A review of minibinder variants against PilT

A tryptophan on a helix is the most distinctive residue of this site on the bacterial target, twitching motility protein PilT. Isoleucines, leucines, a proline and a phenylalanine extend the nonpolar surface, with charged and polar residues among them. The binder is a helical protein of 91 residues.

Target sequence: MKLLLDTHTFLWLDGSPEQLSPVALSACEESGNQLYLSVVSAWEIQIKHQINRLQLDVPLDKMIQGQRFTNDLNILSVELHHIYMLQQLPLHHNDPFDRLLIAQAKAEHMQLVSADGRFEPYLVDVIW

Starting binder sequence: STPAERKALAEVIAELLRQLSNLMEIVIYNEASDDEDEKDELKEEFDKLADELQEYIDEMKEKYPDNQDIQDQLEIAKVLKEERQNYIYSQ

Here is the predicted structure of the unmutated complex.
């Protein structure tokens, strides 16, 4: 399966894996699964860190580099077909970062790994 | 692609990210505010910066009409700008 990590799941996987559910952790550790982090999530982390709304113990580039080595993490860029999917999504009151993640997951046929129940209205496949 | 094309793409991406990040900072401050006058000021600032971003997008579309990688990034930035604009006015 192709697994798209949301921002919190990535941060927990890197620094606090005990915060993942047993199902989410097992899915992320399964060798047959491909892990993805969107550049959108990296961008969200960097902005929130710059404005002191998120604290990082380790620089973000080191966190990503470590996960690429240990878990074969793939970086998912934003593509036009993700943008076309985003424009088709219903207008719900969701964070713009979340809406783009949902669009990417739908367009790439990925499972989102997230504890967030706010994705339910979008009918996207979620693992937790 | 040529070195000149890769350099142009990198420069456009860097400027788009800079301007989009400024818009997102305003959205985050607007979300955190309980003061309606402050929220109105943030929406006005957002509109100014969103217009500046659209002007940059339009300029780069004309400057690089045959560079598809740049055209794709400009379309992505336009949609992301519009998503944030819709969001901040829903608040």

However plausible they look, all structures and binding effects here are computed, not measured. In the starting design, binder helix 1 lies against target Trp43, Ile47, Lys48, Ile51 and Phe97, while helix 3 runs from target Leu80 and Ile83 toward Pro96 and Arg99. Each candidate is made from and compared with the reference, meaning the best design so far.

1. E75Y replaces a glutamate on binder helix 3 that rests against target Leu80. The change is predicted to help, and the candidate becomes the reference. Tyr75 keeps the Leu80 contact, reaches target Ile83 and hydrogen bonds to target Gln87, while binder Ile76 shifts from target Val78 and Glu79 to Leu80. Tyrosine probably suits this spot because its ring covers nonpolar side chains while its hydroxyl finds a polar partner.

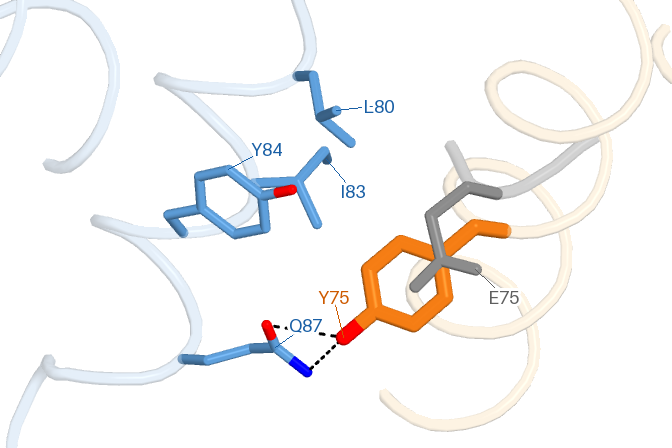
E75Y is shown with the old side chain in gray, the new one in orange, and target Leu80, Ile83, Tyr84 and Gln87 in blue. Here and below, any dashes link polar atoms that lie close in one sampled model; a bond that most other predictions lack is treated as absent in the text.

2. E83I replaces a helix 3 glutamate that lies against target Leu86 and forms a salt bridge with target Arg99. Placed in the reference, it is predicted to be strongly unfavorable to binding. The candidate cannot be positioned reliably on the target, so there are no new contacts to read. Isoleucine cannot pair with arginine, and the missing charge pair is a likely cause.

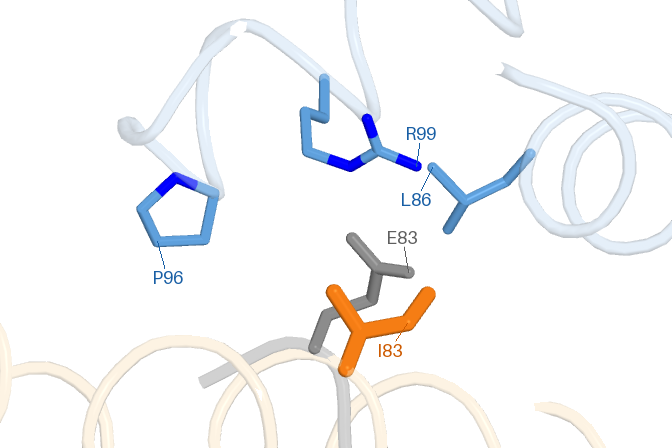
E83I is shown with target Leu86, Pro96 and Arg99.

3. E25P, V79P and Y87E come together. Binder Glu25, on helix 1, touches target Ile51; on helix 3, Val79 touches target Ile83 and Gln87, and Tyr87 covers target Asn94, Asp95 and Pro96. If these replacements are applied, binding is expected to fall sharply. No dependable complex emerges. Proline lacks the backbone hydrogen that a helix needs, and Glu87 could repel target Asp95, but these effects cannot be separated.

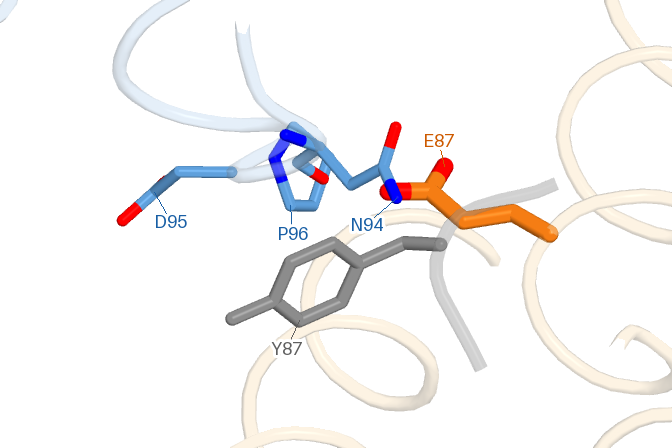
Y87E is shown beside target Asn94, Asp95 and Pro96.

4. I28V, D72P and Y75W alter both contact helices. Binder Ile28 meets target Lys48 and Ile51, binder Asp72 meets target Leu80, and binder Tyr75 engages target Leu80, Ile83 and Gln87. The combination seems to hurt predicted binding badly, and the bound arrangement is uncertain. A proline in helix 3 is a reasonable suspect, though valine also offers less surface and tryptophan lacks the tyrosine's hydroxyl.

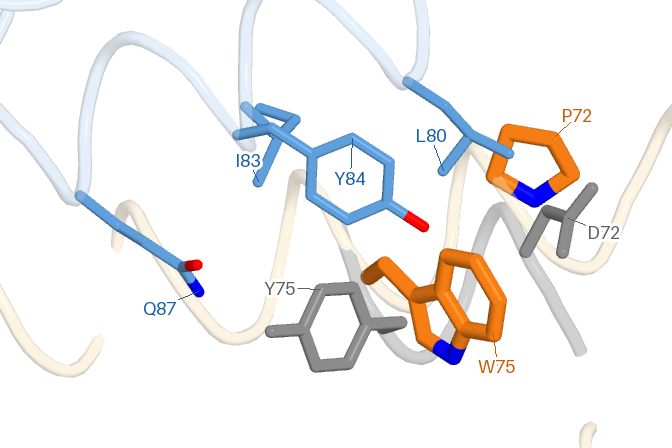
Y75W and D72P are shown with target Leu80, Ile83, Tyr84 and Gln87.

5. I28Y replaces the helix 1 isoleucine that touches target Lys48 and Ile51. In the reference, it is predicted to be strongly favorable to binding, and it is carried forward with E75Y. Tyr28 keeps those contacts, adds target Ile47 and Phe97, and makes a backbone hydrogen bond with target Arg53. Binder Leu80 also settles against target Trp43. The larger side chain appears to fill space that isoleucine leaves open, gaining a polar contact as well.

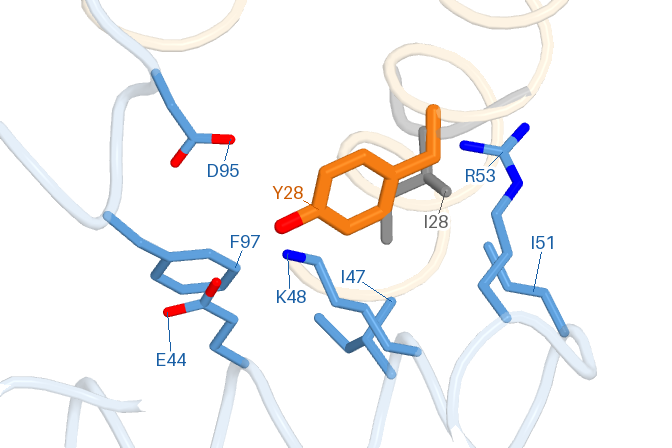
I28Y is shown among target Ile47, Lys48, Ile51, Arg53 and Phe97.

6. R84L replaces a helix 3 arginine that leans on target Pro96. With this replacement, binding is expected to drop steeply. Leu84 still touches Pro96, but binder Met24 moves from target Pro96 to Trp43, binder Ser21 loses its packing against target Ile47, and binder Leu80 leaves target Trp43. The arginine may help seat the two helices, since its direct contact does not explain the loss.

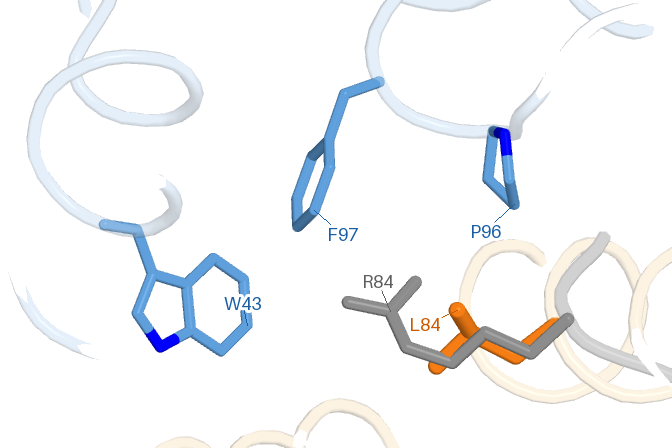
R84L is shown with target Trp43, Pro96 and Phe97.

7. N86R replaces a helix 3 asparagine that only grazes target Leu91. The change seems to do essentially nothing to predicted binding, and the reference stands. Arg86 lies more fully against Leu91 but brings a positive charge near target Arg99. The added packing and the repulsion may roughly cancel.

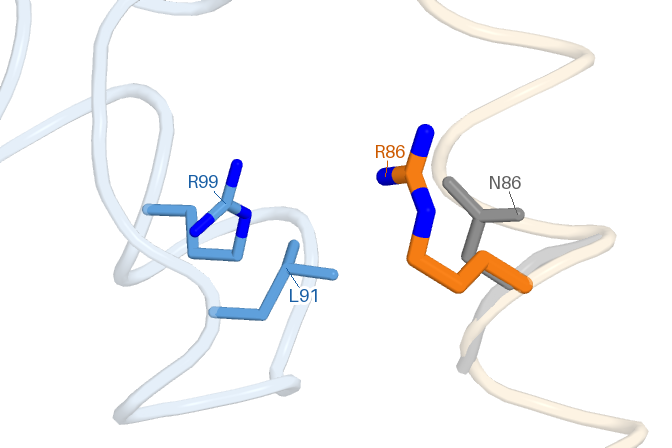
N86R is shown with target Leu91 and Arg99.

8. L17I replaces a helix 1 leucine that sits against target Trp43. Placed in the reference, it is computed to be very unfavorable to binding. The model gives no trustworthy placement. Isoleucine is the same size as leucine but branches nearer the backbone, so it may fit the tryptophan less well and favor the helix less, although no contacts confirm this.

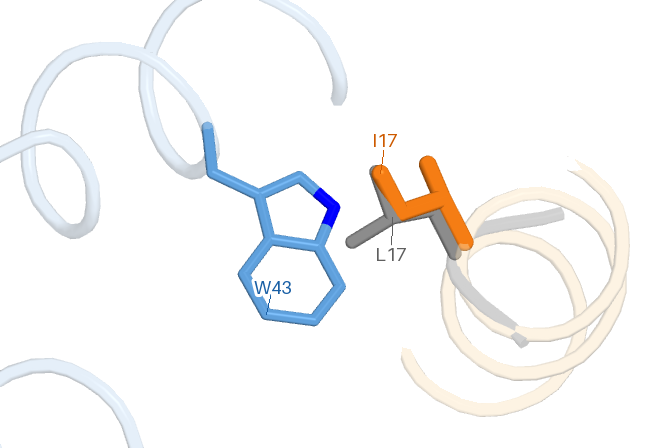
L17I is laid onto the reference's pose beside target Trp43.

9. Y28E replaces the binder tyrosine that contacts target Ile47, Lys48, Ile51 and Phe97 and hydrogen bonds with Arg53. If it is applied, predicted binding goes far down. No reliable binding mode remains. Although Lys48 and Arg53 are positive, the position seems to need nonpolar bulk, and burying a carboxylate there would be costly.

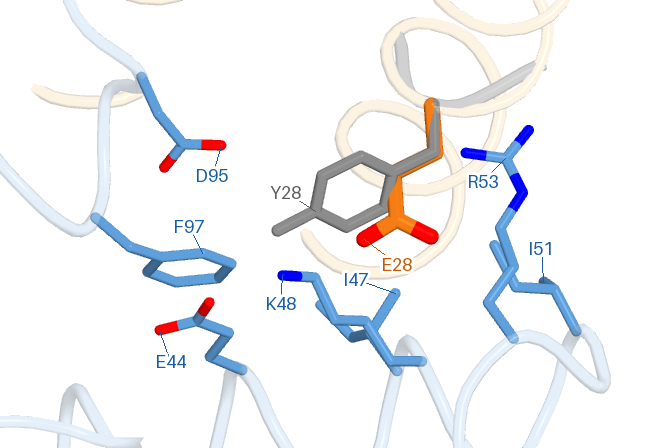
Y28E is laid onto the reference's pose among target Ile47, Lys48, Ile51, Arg53 and Phe97.

10. Y28I, D72E and Y75E restore two starting residues and lengthen the binder aspartate beside target Leu80. In the reference, Tyr28 occupies the patch around target Ile47 and Phe97, and Tyr75 engages target Ile83 and Gln87. The set is predicted to hurt greatly. Ile28 holds only target Ile51, Glu75 holds only target Leu80, and Glu72 keeps Leu80 but approaches the like charge of target Glu79. Binder Leu17 also loses target Trp43. The result agrees with candidates 1 and 5, though the share due to D72E is unknown.

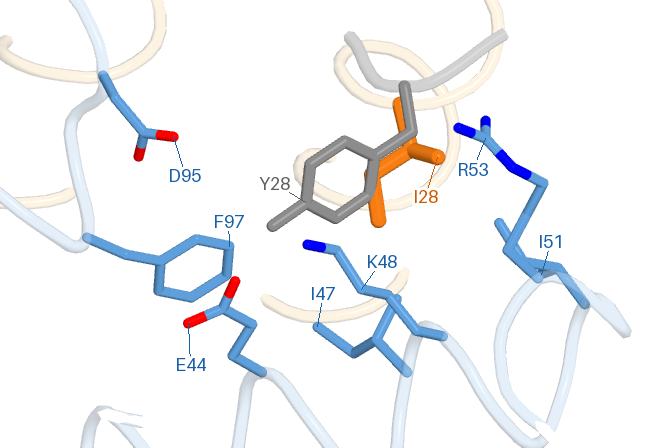
Y28I is shown among target Ile47, Lys48, Ile51, Arg53 and Phe97.

11. R84A, N86I and Y87R change the end of binder helix 3, where Arg84 touches target Pro96, Asn86 brushes target Leu91, and Tyr87 covers target His93 through Pro96. Together they are modelled as highly unfavorable to binding. Ala84 scarcely reaches Pro96, Ile86 rests on Leu91, and Arg87 spans Asn94 to Pro96 with a salt bridge to Asp95. The new contacts apparently fail to make up for what is removed. Losing Arg84 may contribute, as in candidate 6, but is not isolated here.

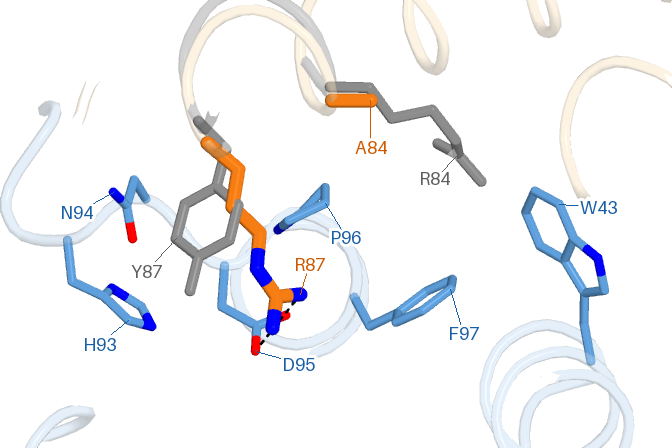
Y87R and R84A are shown with target His93, Asn94, Asp95 and Pro96.

12. Y28D replaces the helix 1 tyrosine lying against target Ile47, Lys48, Ile51 and Phe97. With it in the binder, binding is expected to weaken greatly. The candidate finds no convincing position on the target. As with glutamate, the likely problem is a charged group in place of a broad ring, and aspartate has even less reach.

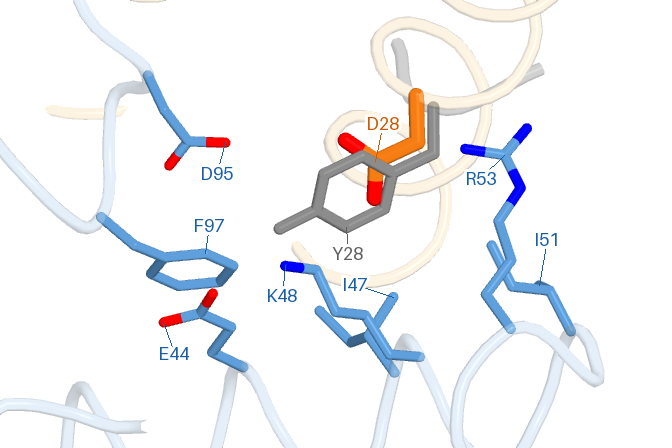
Y28D is laid onto the reference's pose among target Ile47, Lys48, Ile51, Arg53 and Phe97.

13. R84H replaces the binder arginine next to target Pro96. The change is predicted to hurt, though less severely than R84L. His84 keeps the Pro96 contact, and binder Glu83 now touches that proline too. As with leucine, binder Met24 trades target Pro96 for Trp43, and binder Leu80 loses Trp43. The repeated shift suggests that arginine supports the surrounding packing in a way neither substitute does.

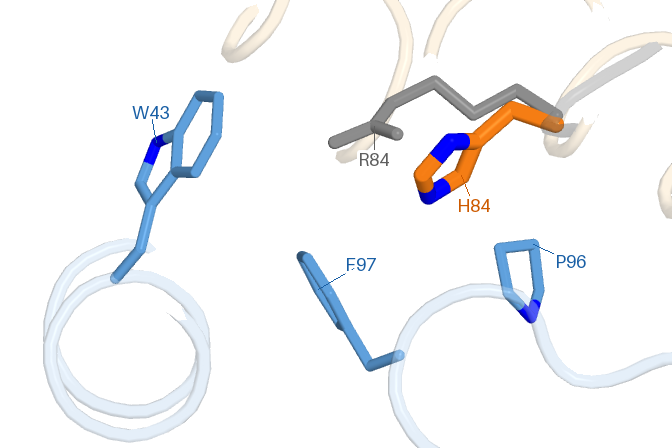
R84H is shown with target Trp43, Pro96 and Phe97.

14. E83K replaces the binder glutamate that touches target Leu86 and pairs with target Arg99. In the reference, it is predicted to be very unfavorable to binding. No well-defined complex results. Lysine would turn an attraction to Arg99 into a repulsion, and together with E83I this points to a need for negative charge here.

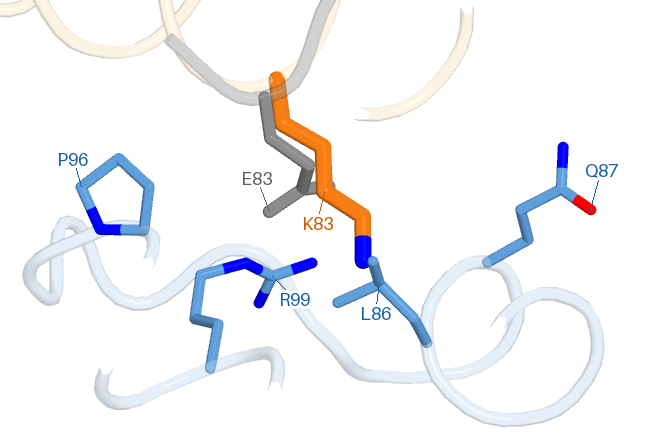
E83K is laid onto the reference's pose with target Leu86, Gln87, Pro96 and Arg99.

15. V79A replaces the helix 3 valine seated against target Ile83 and Gln87. If it is applied, computed binding falls a long way. Ala79 makes only glancing contact with either residue. Binder Tyr75 picks up target Leu80 and Tyr84, and binder Ile76 picks up target Val78, but these contacts apparently cannot offset the gap left by the valine's methyl groups.

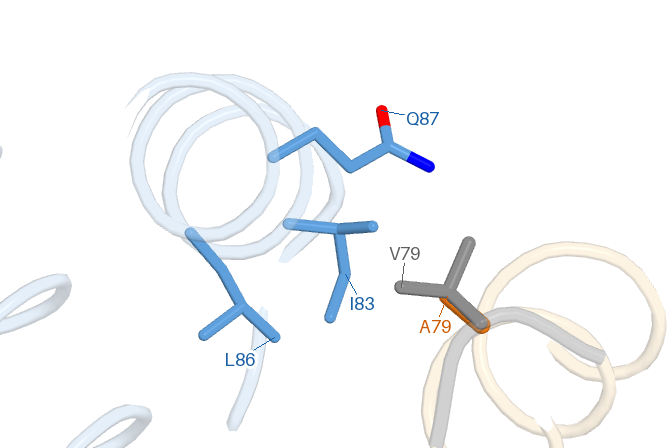
V79A is shown with target Ile83, Leu86 and Gln87.

16. L17F, Y28F and E83H come together. Binder Leu17 touches target Trp43, binder Tyr28 sits among target Ile47, Lys48, Ile51, Arg53 and Phe97, and binder Glu83 meets target Leu86 and Arg99. The combination is predicted to hurt severely, and its placement is unresolved. Removing the acid at position 83 is a plausible cause given candidates 2 and 14, so neither phenylalanine can be judged alone.

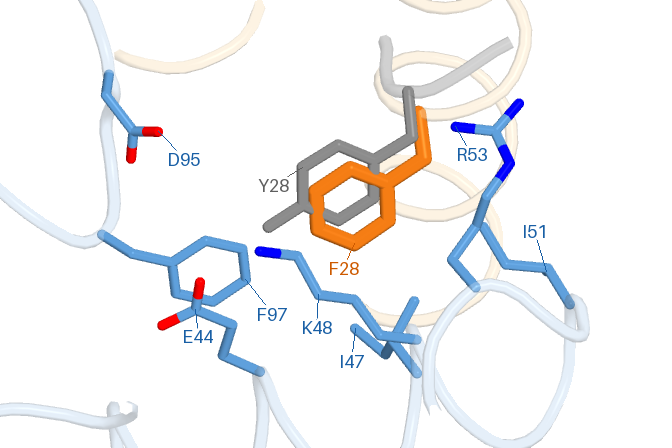
Y28F is shown among target Ile47, Lys48, Ile51, Arg53 and Phe97.

17. A8L, A32D and N86R come together. On binder helix 1, Ala8 has no consistent target contact and Ala32 just reaches target Arg53; on helix 3, Asn86 skims target Leu91. Placed in the reference, the set is predicted to favor binding, and all three replacements are kept. Asp32 forms a salt bridge with Arg53, Leu8 still has no stable contact, and Arg86 sits near the like charge of target Arg99. Binder Tyr75 also gains target Tyr84. Since N86R alone is about neutral, the salt bridge is the likeliest explanation, but an indirect effect of Leu8 or of the combination remains possible.

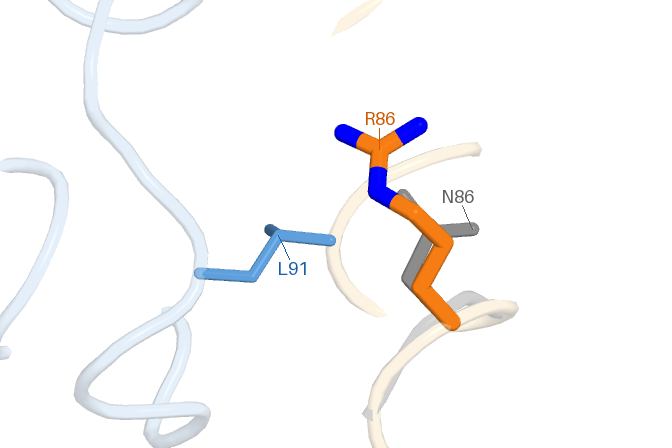
N86R is shown beside target Leu91.

Candidate 17 is the best design overall. It carries A8L, I28Y, A32D, E75Y and N86R, and is predicted to bind far better than the starting design.

Final binder sequence: STPAERKLLAEVIAELLRQLSNLMEIVYYNEDSDDEDEKDELKEEFDKLADELQEYIDEMKEKYPDNQDIQDQLYIAKVLKEERQRYIYSQ

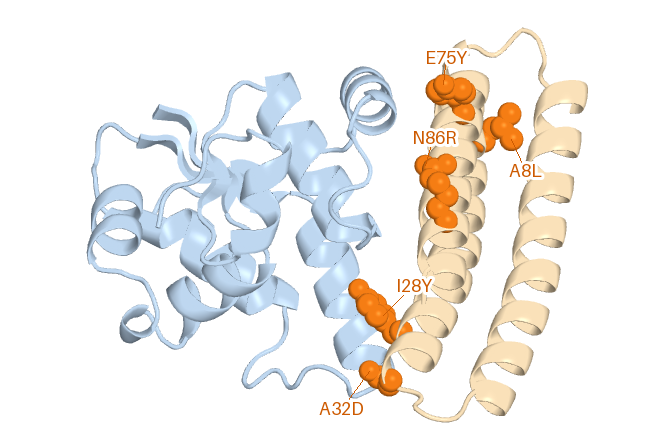
The whole final complex is shown with the target in pale blue, the binder in pale orange, and the side chains that differ from the start as orange spheres.

On binder helix 1, the predictions favor tyrosine at position 28, covering target Ile47, Lys48, Ile51 and Phe97, and leucine at 17 against target Trp43. Binder Leu20, Ser21 and Met24 complete that face, though they are never varied. Binder Glu31 and Asp32 both pair with target Arg53 in the final model, so acids appear to suit that edge, although neither is tested alone.

On helix 3, the predictions favor tyrosine at 75, for nonpolar packing and a hydrogen bond to target Gln87, and valine at 79 against target Ile83. They also favor glutamate at 83 opposite target Arg99 and arginine at 84 beside target Pro96. Binder Tyr87 covers target Asn94 to Pro96, but its importance rests only on combined replacements. Position 86 accepts either asparagine or arginine.

The predictions argue against an acid or a smaller side chain at binder position 28, isoleucine at 17, alanine at 79, loss of the acid at 83, and leucine or histidine at 84. Prolines in the contact helices are probably best avoided too, although they appear only alongside other changes. Overall, the modelled target prefers closely fitted nonpolar side chains and tyrosines over its hydrophobic patches, with acids placed where they can pair with its arginines.